Notebook: redesigning a nanobody against the protease Prp

The target is Prp, the ribosomal processing cysteine protease, from a member of the Sporolactobacillaceae; the sequence used may be one domain of it. Prp is known for trimming the leader from a bacterial ribosomal protein. The binder is a nanobody of 117 residues, and both chains are numbered sequentially from their first residue.

Target sequence: MIQVQVKRTHERELQTVTITGHAEAGPYGYDLICAGVSAVTFGAVNAVEELCGVALDIEQSEDGGYLSCSIPESIQNNSREQVTLLLEGMLSSLRTIEASYSEHIQVNDRQGGGKRA

Starting binder sequence: EVQLVESGGGLVQTGGSLRLSCTASGSISRFFMMGWYRQVPGTQYELVAGIIIGLYIKYEDSVKGRFTISRDNAKNTLYLQMNSLKPEDTGMYYCAGQRFGERGMSWGQGTQVTVSS

Folding the sequences together gives this model.
Amino acid sequence: MIQVQVKRTHERELQTVTITGHAEAGPYGYDLICAGVSAVTFGAVNAVEELCGVALDIEQSEDGGYLSCSIPESIQNNSREQVTLLLEGMLSSLRTIEASYSEHIQVNDRQGGGKRA
Amino acid sequence: EVQLVESGGGLVQTGGSLRLSCTASGSISRFFMMGWYRQVPGTQYELVAGIIIGLYIKYEDSVKGRFTISRDNAKNTLYLQMNSLKPEDTGMYYCAGQRFGERGMSWGQGTQVTVSS
């Protein structure tokens, strides 16, 4: 199962998105979900770097089961807003996948990106 | 620009093992996709094993269970452990990958693997 963990500041600002899950041990359909999650994720990270000029702090495991994307501490406030929007878009896309494939992916974001629904 | 340099190829008997190494001139954690490709003379390149965004590992069907891809982020090195080698594994093996923020693949020069009967 893929786990998406969202870390926020106590002011609810997006700080880190961590994605875990072992990609090589899935049944049929699991590889498809992993591929979709990967495409959404690298697309969003590349969009941040291309459109905002910000290199996210990226950490990946040696075995492929862990990815962490963090907004760098040195970021300016106006760039943080733009980066946050793109990463919230990424989370929205991952929640869309979760809605259809909840047995394969879980998005954990209890503090939310702002006001509660 | 990142440079990729392969090593570890050579001549080995059927049933033997080799470990290929690919050392990057820059941080390997910035690659959203890295892999090993091979070409048998007169054929197209084929993906042997790939790591995509830390979540997705794919193996070509004929190498599953025999080959293992891995990374050492501290050494900026991608590995391919090749066990139970067969004559049909003979070919030129290339390391390749794409970094966040780049629009093209980076390729190594290749290392020859020859498996004798």

The structures and all effects on binding reported here come from a predictive model; none has been measured at the bench.

The site combines a helical face with neighboring strands and loops. Target Val37, Phe42 and Val45 offer greasy surface, while target Glu49 and Glu50 add negative charge. Target Gln60 lies on an edge strand, beside an acidic loop containing Glu62 and Asp63. The starting binder reaches this site with all three of its variable loops, CDR1, CDR2 and CDR3. It is the first parent.

1. Candidate 1 carries Ser29Gln in CDR1 and Ile53Leu in CDR2. Provided both are present, the binder's hold on the target is predicted to tighten, so both changes carry forward. Ser29 makes a backbone hydrogen bond to target Gln60; Gln29 keeps it and adds one from its side chain to that residue's backbone. Leu53 packs against target Ser38, Thr41, Phe42 and Leu67, just as Ile53 does. The longer polar side chain at 29 probably helps, though the two changes are not separated.

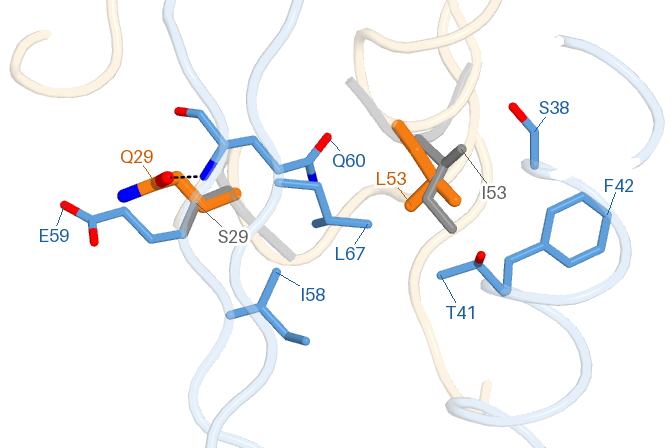
Ser29Gln and Ile53Leu, with the old side chains in gray, the new ones in orange and target residues, including Phe42, Gln60 and Leu67, in blue. These views use one predicted model apiece and draw its polar contacts as dashes; the text goes by what most predictions agree on, which may be fewer bonds.

2. Candidate 2 carries Tyr56Leu in CDR2. With it, the binder is expected to attach to the target with equal firmness, and the parent stays. Tyr56 packs against target Asp31, Cys34 and Ala35, whereas Leu56 keeps only Ala35. The smaller contact set does not explain why the prediction barely moves.

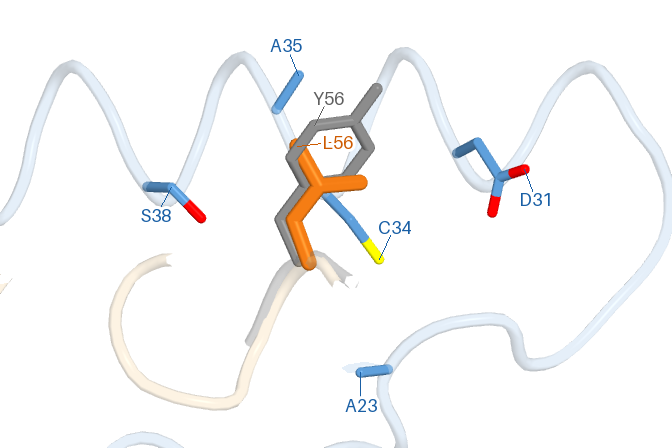
Tyr56Leu beside target Asp31, Cys34 and Ala35.

3. Candidate 3 carries Ile28Asn in CDR1, Ile57Asn in CDR2 and Glu102Ile in CDR3. Re: this trio on the binder — it is predicted to bind the target more tightly, and all three changes carry forward. Asn28 lightly touches target Gln60, where Ile28 has no steady contact. Ile57 packs against target Glu24; Asn57 only grazes target Ala23. Residue 102 has no steady contact before or after. Gln29 gains packing on target Glu59 and Gln60, while Arg71 loses its packing on Gln60. These shifts do not show which change matters.

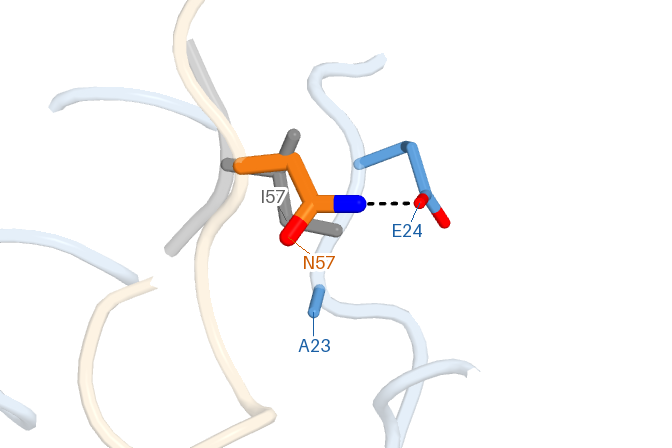
Ile57Asn beside target Ala23 and Glu24.

4. Candidate 4 carries Gly54Thr in CDR2. Following this change, the modelled complex shows essentially unchanged binding, so Gly54 stays in the parent. Gly54 makes backbone hydrogen bonds to target Gln60 and Gly65. Thr54 keeps the one to Gly65, packs on Gln60 and adds a side-chain hydrogen bond to the backbone of target Tyr66. Elsewhere, Arg71 loses a hydrogen bond to the backbone of target Ser61. The gains and losses may roughly cancel.

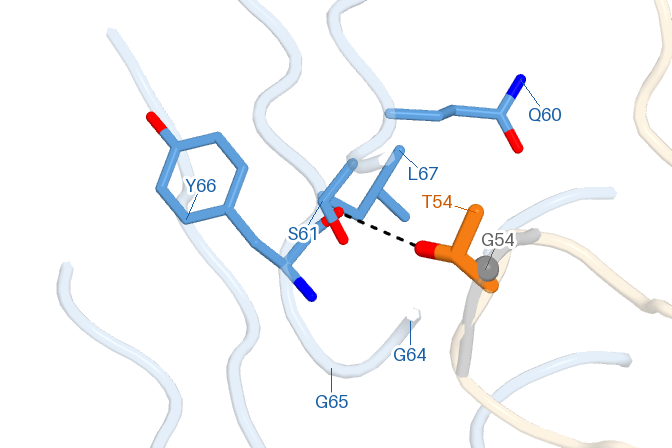
Gly54Thr beside target Gln60, Gly65 and Tyr66.

5. Candidate 5 carries Phe31Tyr and Phe32Leu in CDR1, with Tyr56Gln in CDR2. Provided all three are present, the binder's hold is predicted to loosen, and the parent stays. Tyr31 keeps the backbone hydrogen bond to target Gln60, and Leu32 still packs on target Phe42 and Asn46. The visible difference is at 56: Tyr56 packs against target Asp31, Cys34 and Ala35, but Gln56 makes only light contact with Cys34, Ala35 and Ser38. Polar glutamine may suit that patch poorly, though the shared trial leaves this open.

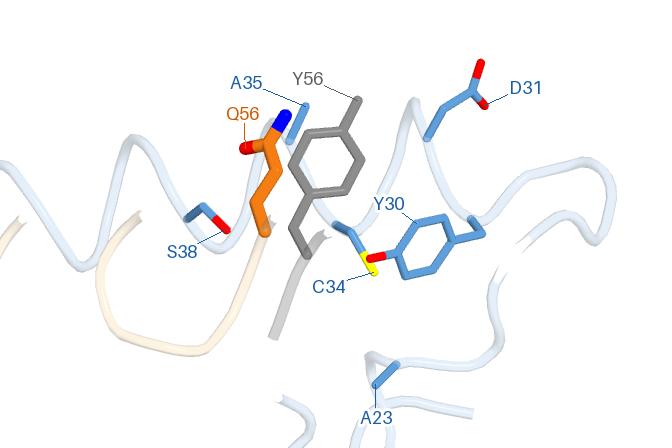
Tyr56Gln beside target Asp31, Cys34, Ala35 and Ser38.

6. Candidate 6 carries Arg99Tyr and Gly101Lys, both in CDR3. With the pair in place, the binder is expected to attach far less firmly, and the parent stays. Arg99 merely grazes target Asn46, while Gly101 makes a backbone hydrogen bond to it. The model offers no dependable placement for the new side chains, so the contacts cannot explain the drop or divide it between the two.

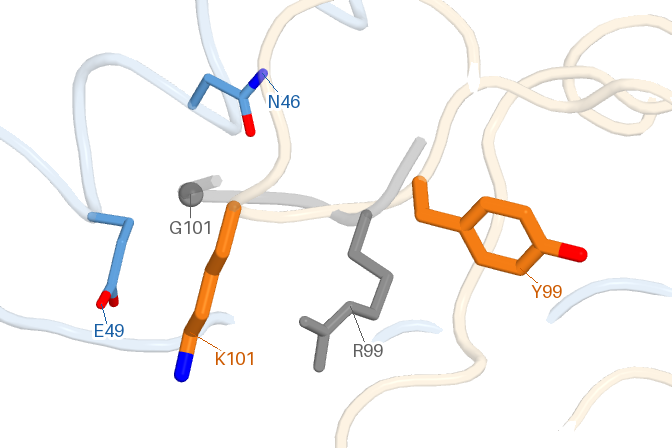
Arg99Tyr and Gly101Lys beside target Asn46 and Glu49.

7. Candidate 7 carries Ile52Leu in CDR2. Re: Ile52Leu on this binder — it is predicted to bind the target about as well as the parent, which stays. Ile52 packs on target Phe42; Leu52 packs there and on target Ser38. The two side chains are similar in size and equally greasy, which probably accounts for the small effect.

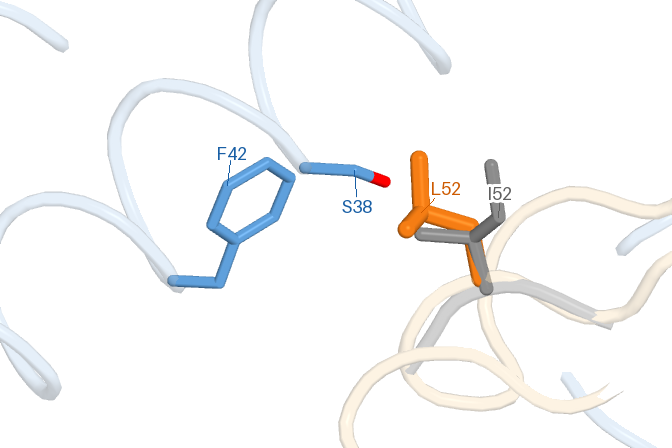
Ile52Leu beside target Ser38 and Phe42.

8. Candidate 8 carries Ile52Arg and Leu55Ser in CDR2, with Phe100Thr in CDR3. Following these changes, the complex shows severely impaired binding in the prediction, and the parent stays. Ile52 packs on target Phe42; Leu55 on target Ile19, Gly65 and Leu67; Phe100 on target Phe42, Val45 and Ile58. No reliable new arrangement emerges. Replacing three greasy side chains with polar ones likely costs packing, but the share of each is unknown.

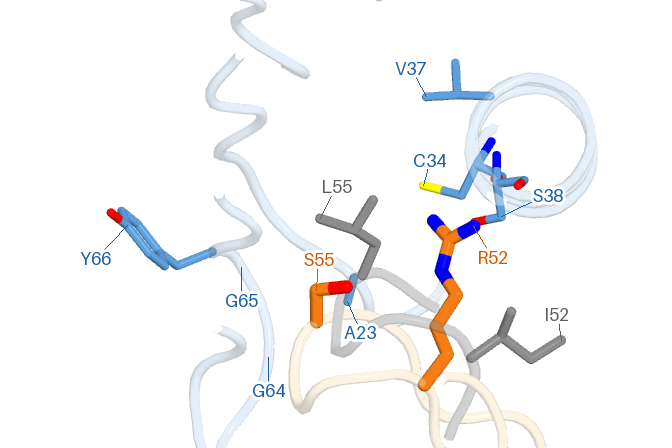
Ile52Arg and Leu55Ser, laid onto the earlier design's pose, near target Val37, Ser38 and Gly65.

9. Candidate 9 carries Arg30Leu in CDR1, Asn57Leu in CDR2 and Phe100Tyr in CDR3. Provided all three are present, the binder's hold is predicted to loosen greatly, and the parent stays. Arg30 forms a salt bridge with target Glu49, Asn57 lightly touches target Ala23, and Phe100 packs on target Phe42, Val45 and Ile58. The new contacts cannot be read with confidence. Uncharged leucine cannot replace the salt bridge, a likely part of the loss, but the other changes may contribute.

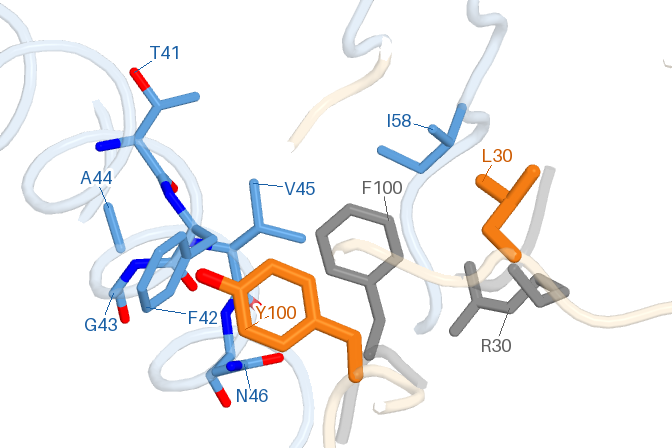
Arg30Leu and Phe100Tyr, laid onto the earlier design's pose, near target Phe42, Val45 and Ile58.

10. Candidate 10 carries Arg30His in CDR1 and nothing else. With it, the binder is expected to attach far less firmly, and the parent stays. Arg30 holds target Glu49 through a salt bridge; the model cannot settle where His30 goes. Histidine is smaller and often uncharged, so it is probably a weaker partner for this acid. Here the predicted loss belongs to position 30 alone.

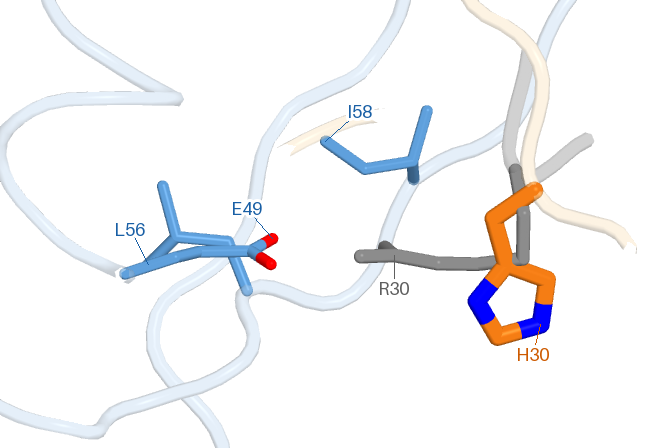
Arg30His, laid onto the earlier design's pose, near target Glu49, Leu56 and Ile58.

11. Candidate 11 carries Leu55Phe, Tyr56Ser and Asn57Asp, all in CDR2. Re: this trio on the binder — it is predicted to bind the target far more loosely, and the parent stays. Leu55 packs on target Ile19, Gly65 and Leu67; Phe55 keeps Ile19 but turns to target Val37 and Ser38. Ser56 and Asp57 have no steady contacts, and Gly54 loses its backbone hydrogen bond to target Gln60. Small serine probably cannot replace tyrosine's packing, though the three effects remain entangled.

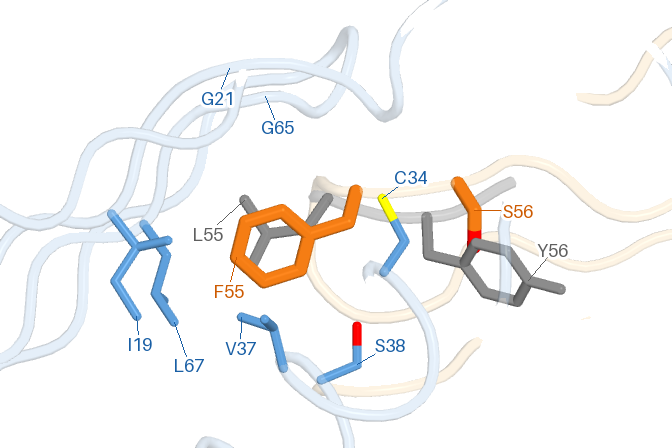
Leu55Phe and Tyr56Ser beside target Ile19, Cys34, Val37 and Ser38.

12. Candidate 12 carries Leu55Val in CDR2, with Arg99Lys and Gly101Ala in CDR3. Following these changes, the modelled complex shows severely impaired binding, and the parent stays. Leu55 packs on target Ile19, Gly65 and Leu67, Arg99 brushes target Asn46, and Gly101 makes a backbone hydrogen bond to Asn46. The replacements look modest, and without a trustworthy new pose the contacts do not explain so large a fall.

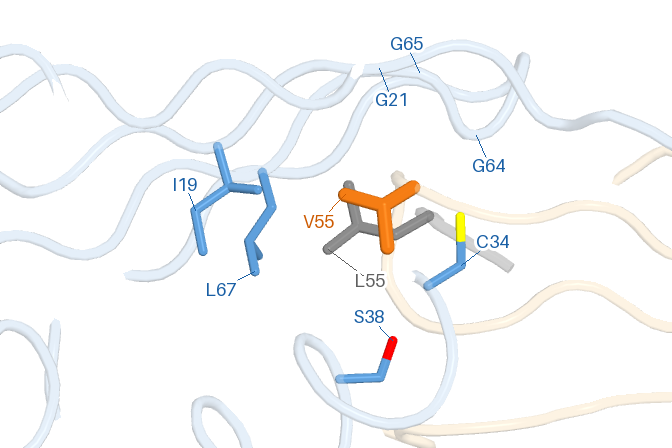
Leu55Val beside target Ile19, Gly65 and Leu67.

13. Candidate 13 carries Gly54Arg and Tyr56Met in CDR2, with Gly101Val in CDR3. Provided all three are present, the binder's hold is predicted to loosen greatly, and the parent stays. Gly54 makes backbone hydrogen bonds to target Gln60 and Gly65, Tyr56 packs on target Asp31, Cys34 and Ala35, and Gly101 makes a backbone hydrogen bond to target Asn46. The new positions are uncertain. Arginine is much bulkier than glycine and may crowd position 54, but no single change can be blamed.

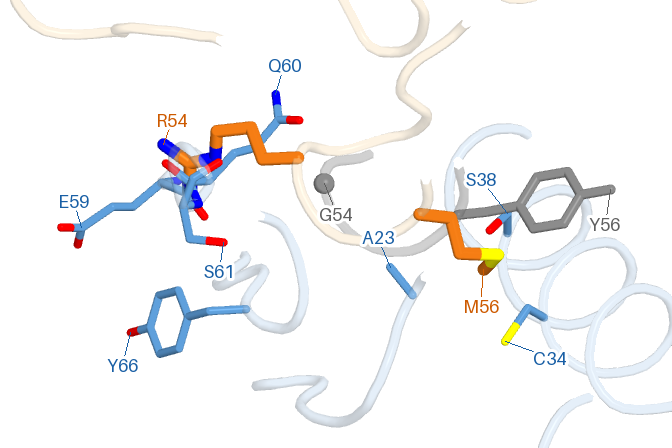
Gly54Arg and Tyr56Met, laid onto the earlier design's pose, near target Cys34, Gln60 and Tyr66.

14. Candidate 14 carries Tyr56Phe in CDR2. With it, the binder is expected to attach more firmly, and Phe56 carries forward. Tyr56 packs on target Asp31, Cys34 and Ala35; Phe56 packs on target Ile2 and Cys34. Nearby, Gly54 gains backbone hydrogen bonds to target Ser61 and Tyr66, and Leu55 gains packing on target Thr20, while Ile52 loses its packing on target Phe42. A fully nonpolar ring probably suits Ile2 and Cys34.

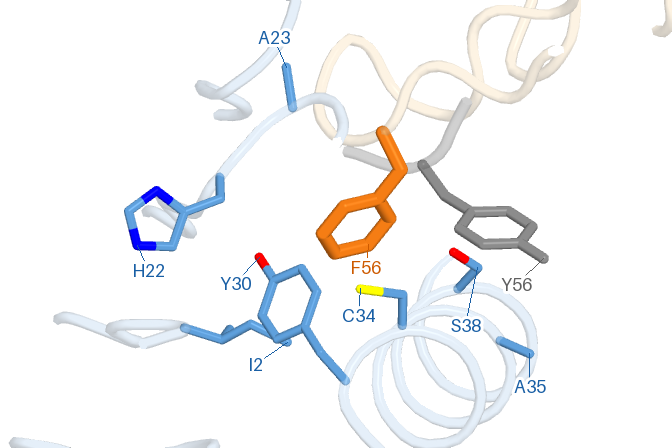
Tyr56Phe beside target Ile2, Cys34 and Ala35.

15. Candidate 15 carries Phe32Tyr in CDR1, Asn57Ile in CDR2 and Gly101Ser in CDR3. Re: this trio on the binder — it is predicted to bind the target more tightly, and all three changes carry forward, returning Ile to position 57. Tyr32 still packs on target Phe42. Ile57 keeps the backbone pairing and packing with target Ala23, adds packing on target Gly64 and gives up Asn57's side-chain hydrogen bond to the backbone of target Asp63. Ser101 keeps the backbone hydrogen bond to target Asn46 and gains a hydrogen bond and packing with target Glu49. That new polar contact may help, but it is not isolated.

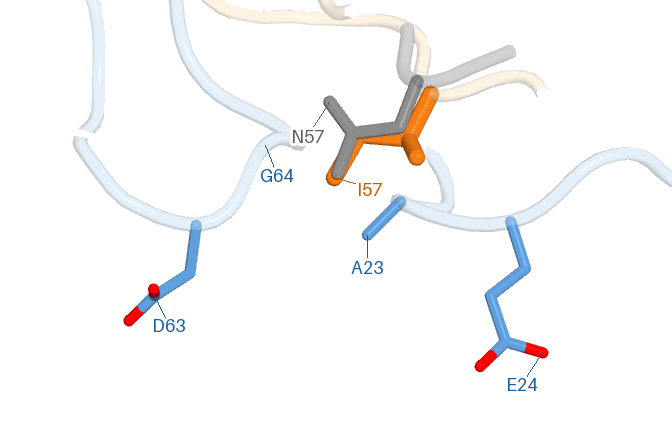
Asn57Ile beside target Ala23, Asp63 and Gly64.

16. Candidate 16 carries Leu53Asn and Leu55Tyr in CDR2, with Phe100Ser in CDR3. Following these changes, the complex shows severely impaired binding in the prediction, and the parent stays. Leu53 packs on target Ser38, Thr41, Phe42 and Leu67; Leu55 on target Ile19, Thr20, Gly65, Tyr66 and Leu67; Phe100 on target Phe42, Val45 and Ile58. The replacements have no dependable pose. Less greasy side chains probably suit these surfaces poorly, though the individual costs are unknown.

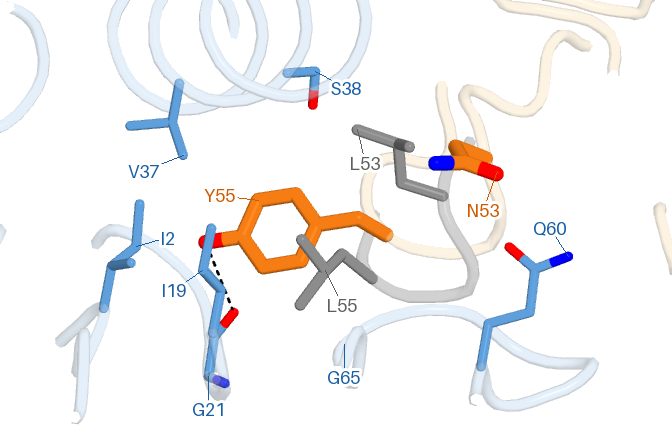
Leu53Asn and Leu55Tyr beside target Ile19, Val37, Ser38 and Gly65.

17. Candidate 17 carries Leu55Phe and Ile57Lys, both in CDR2. Provided both are present, the binder's hold is predicted to loosen greatly, and the parent stays. Phe55 gains packing on target Ile2 and Cys34 but loses target Tyr66 and Leu67, along with the backbone pairing to target Gly65. Lys57 keeps the backbone pairing with target Ala23 and forms a salt bridge with target Glu24. Gln29 also loses a hydrogen bond to target Gln60. The new salt bridge evidently does not offset the rest in the model, and the pair cannot be untangled.

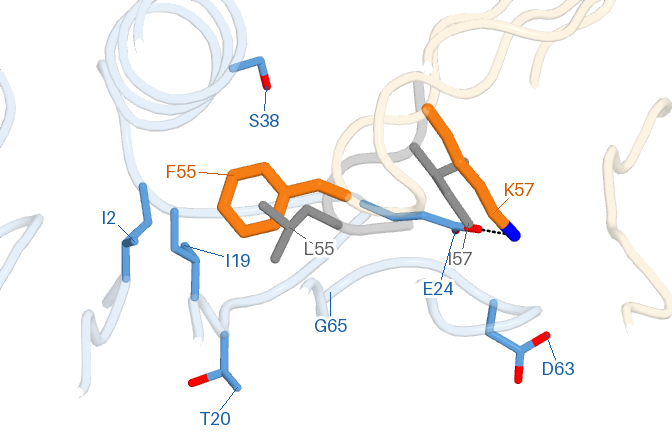
Leu55Phe and Ile57Lys beside target Ile2, Ile19, Glu24 and Gly65.

The parent left standing is candidate 15, the best design overall and predicted to bind far better than the start. It differs from the start by Ile28Asn, Ser29Gln, Phe32Tyr, Ile53Leu, Tyr56Phe, Gly101Ser and Glu102Ile.

Final binder sequence: EVQLVESGGGLVQTGGSLRLSCTASGSNQRFYMMGWYRQVPGTQYELVAGIILGLFIKYEDSVKGRFTISRDNAKNTLYLQMNSLKPEDTGMYYCAGQRFSIRGMSWGQGTQVTVSS

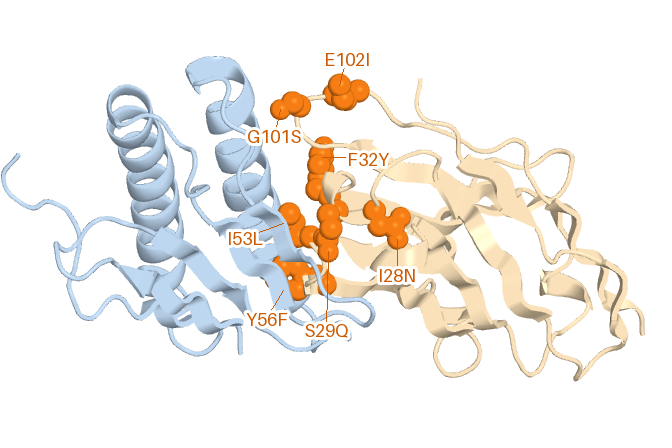
The whole final complex, with the target in pale blue, the binder in pale orange and the side chains that differ from the start as orange spheres.

What this target wants from a binder, as far as the predictions go, is a greasy center with well-placed polar and charged contacts around it. The firmest lesson is at position 30: arginine faces target Glu49, and histidine alone is predicted to cost a great deal. Position 56 favors phenylalanine over tyrosine, with leucine about equal to tyrosine; glutamine, serine and methionine appear only in weaker combinations.

Leu53, Leu55 and Phe100 cover the greasy surface around target Ile19, Phe42, Val45 and Leu67. Every replacement tried at 55 and 100 falls in a much weaker candidate, even phenylalanine at 55 and tyrosine at 100, so keeping both residues is the cautious choice, though always judged alongside other changes. Position 52 accepts isoleucine or leucine; arginine there is suspect but not isolated.

At 29, a glutamine that can reach target Gln60 is favored, and at 101 a serine that can meet target Glu49, each with the doubt of a shared trial. Lysine, alanine and valine at 101 appear only in much weaker combinations. Position 54 tolerates threonine, while arginine is a risk. Position 57 stays unsettled, since both asparagine and isoleucine arrive in improved combinations. What the predictions advise against is giving up the charge at 30, or putting polar side chains into the greasy center.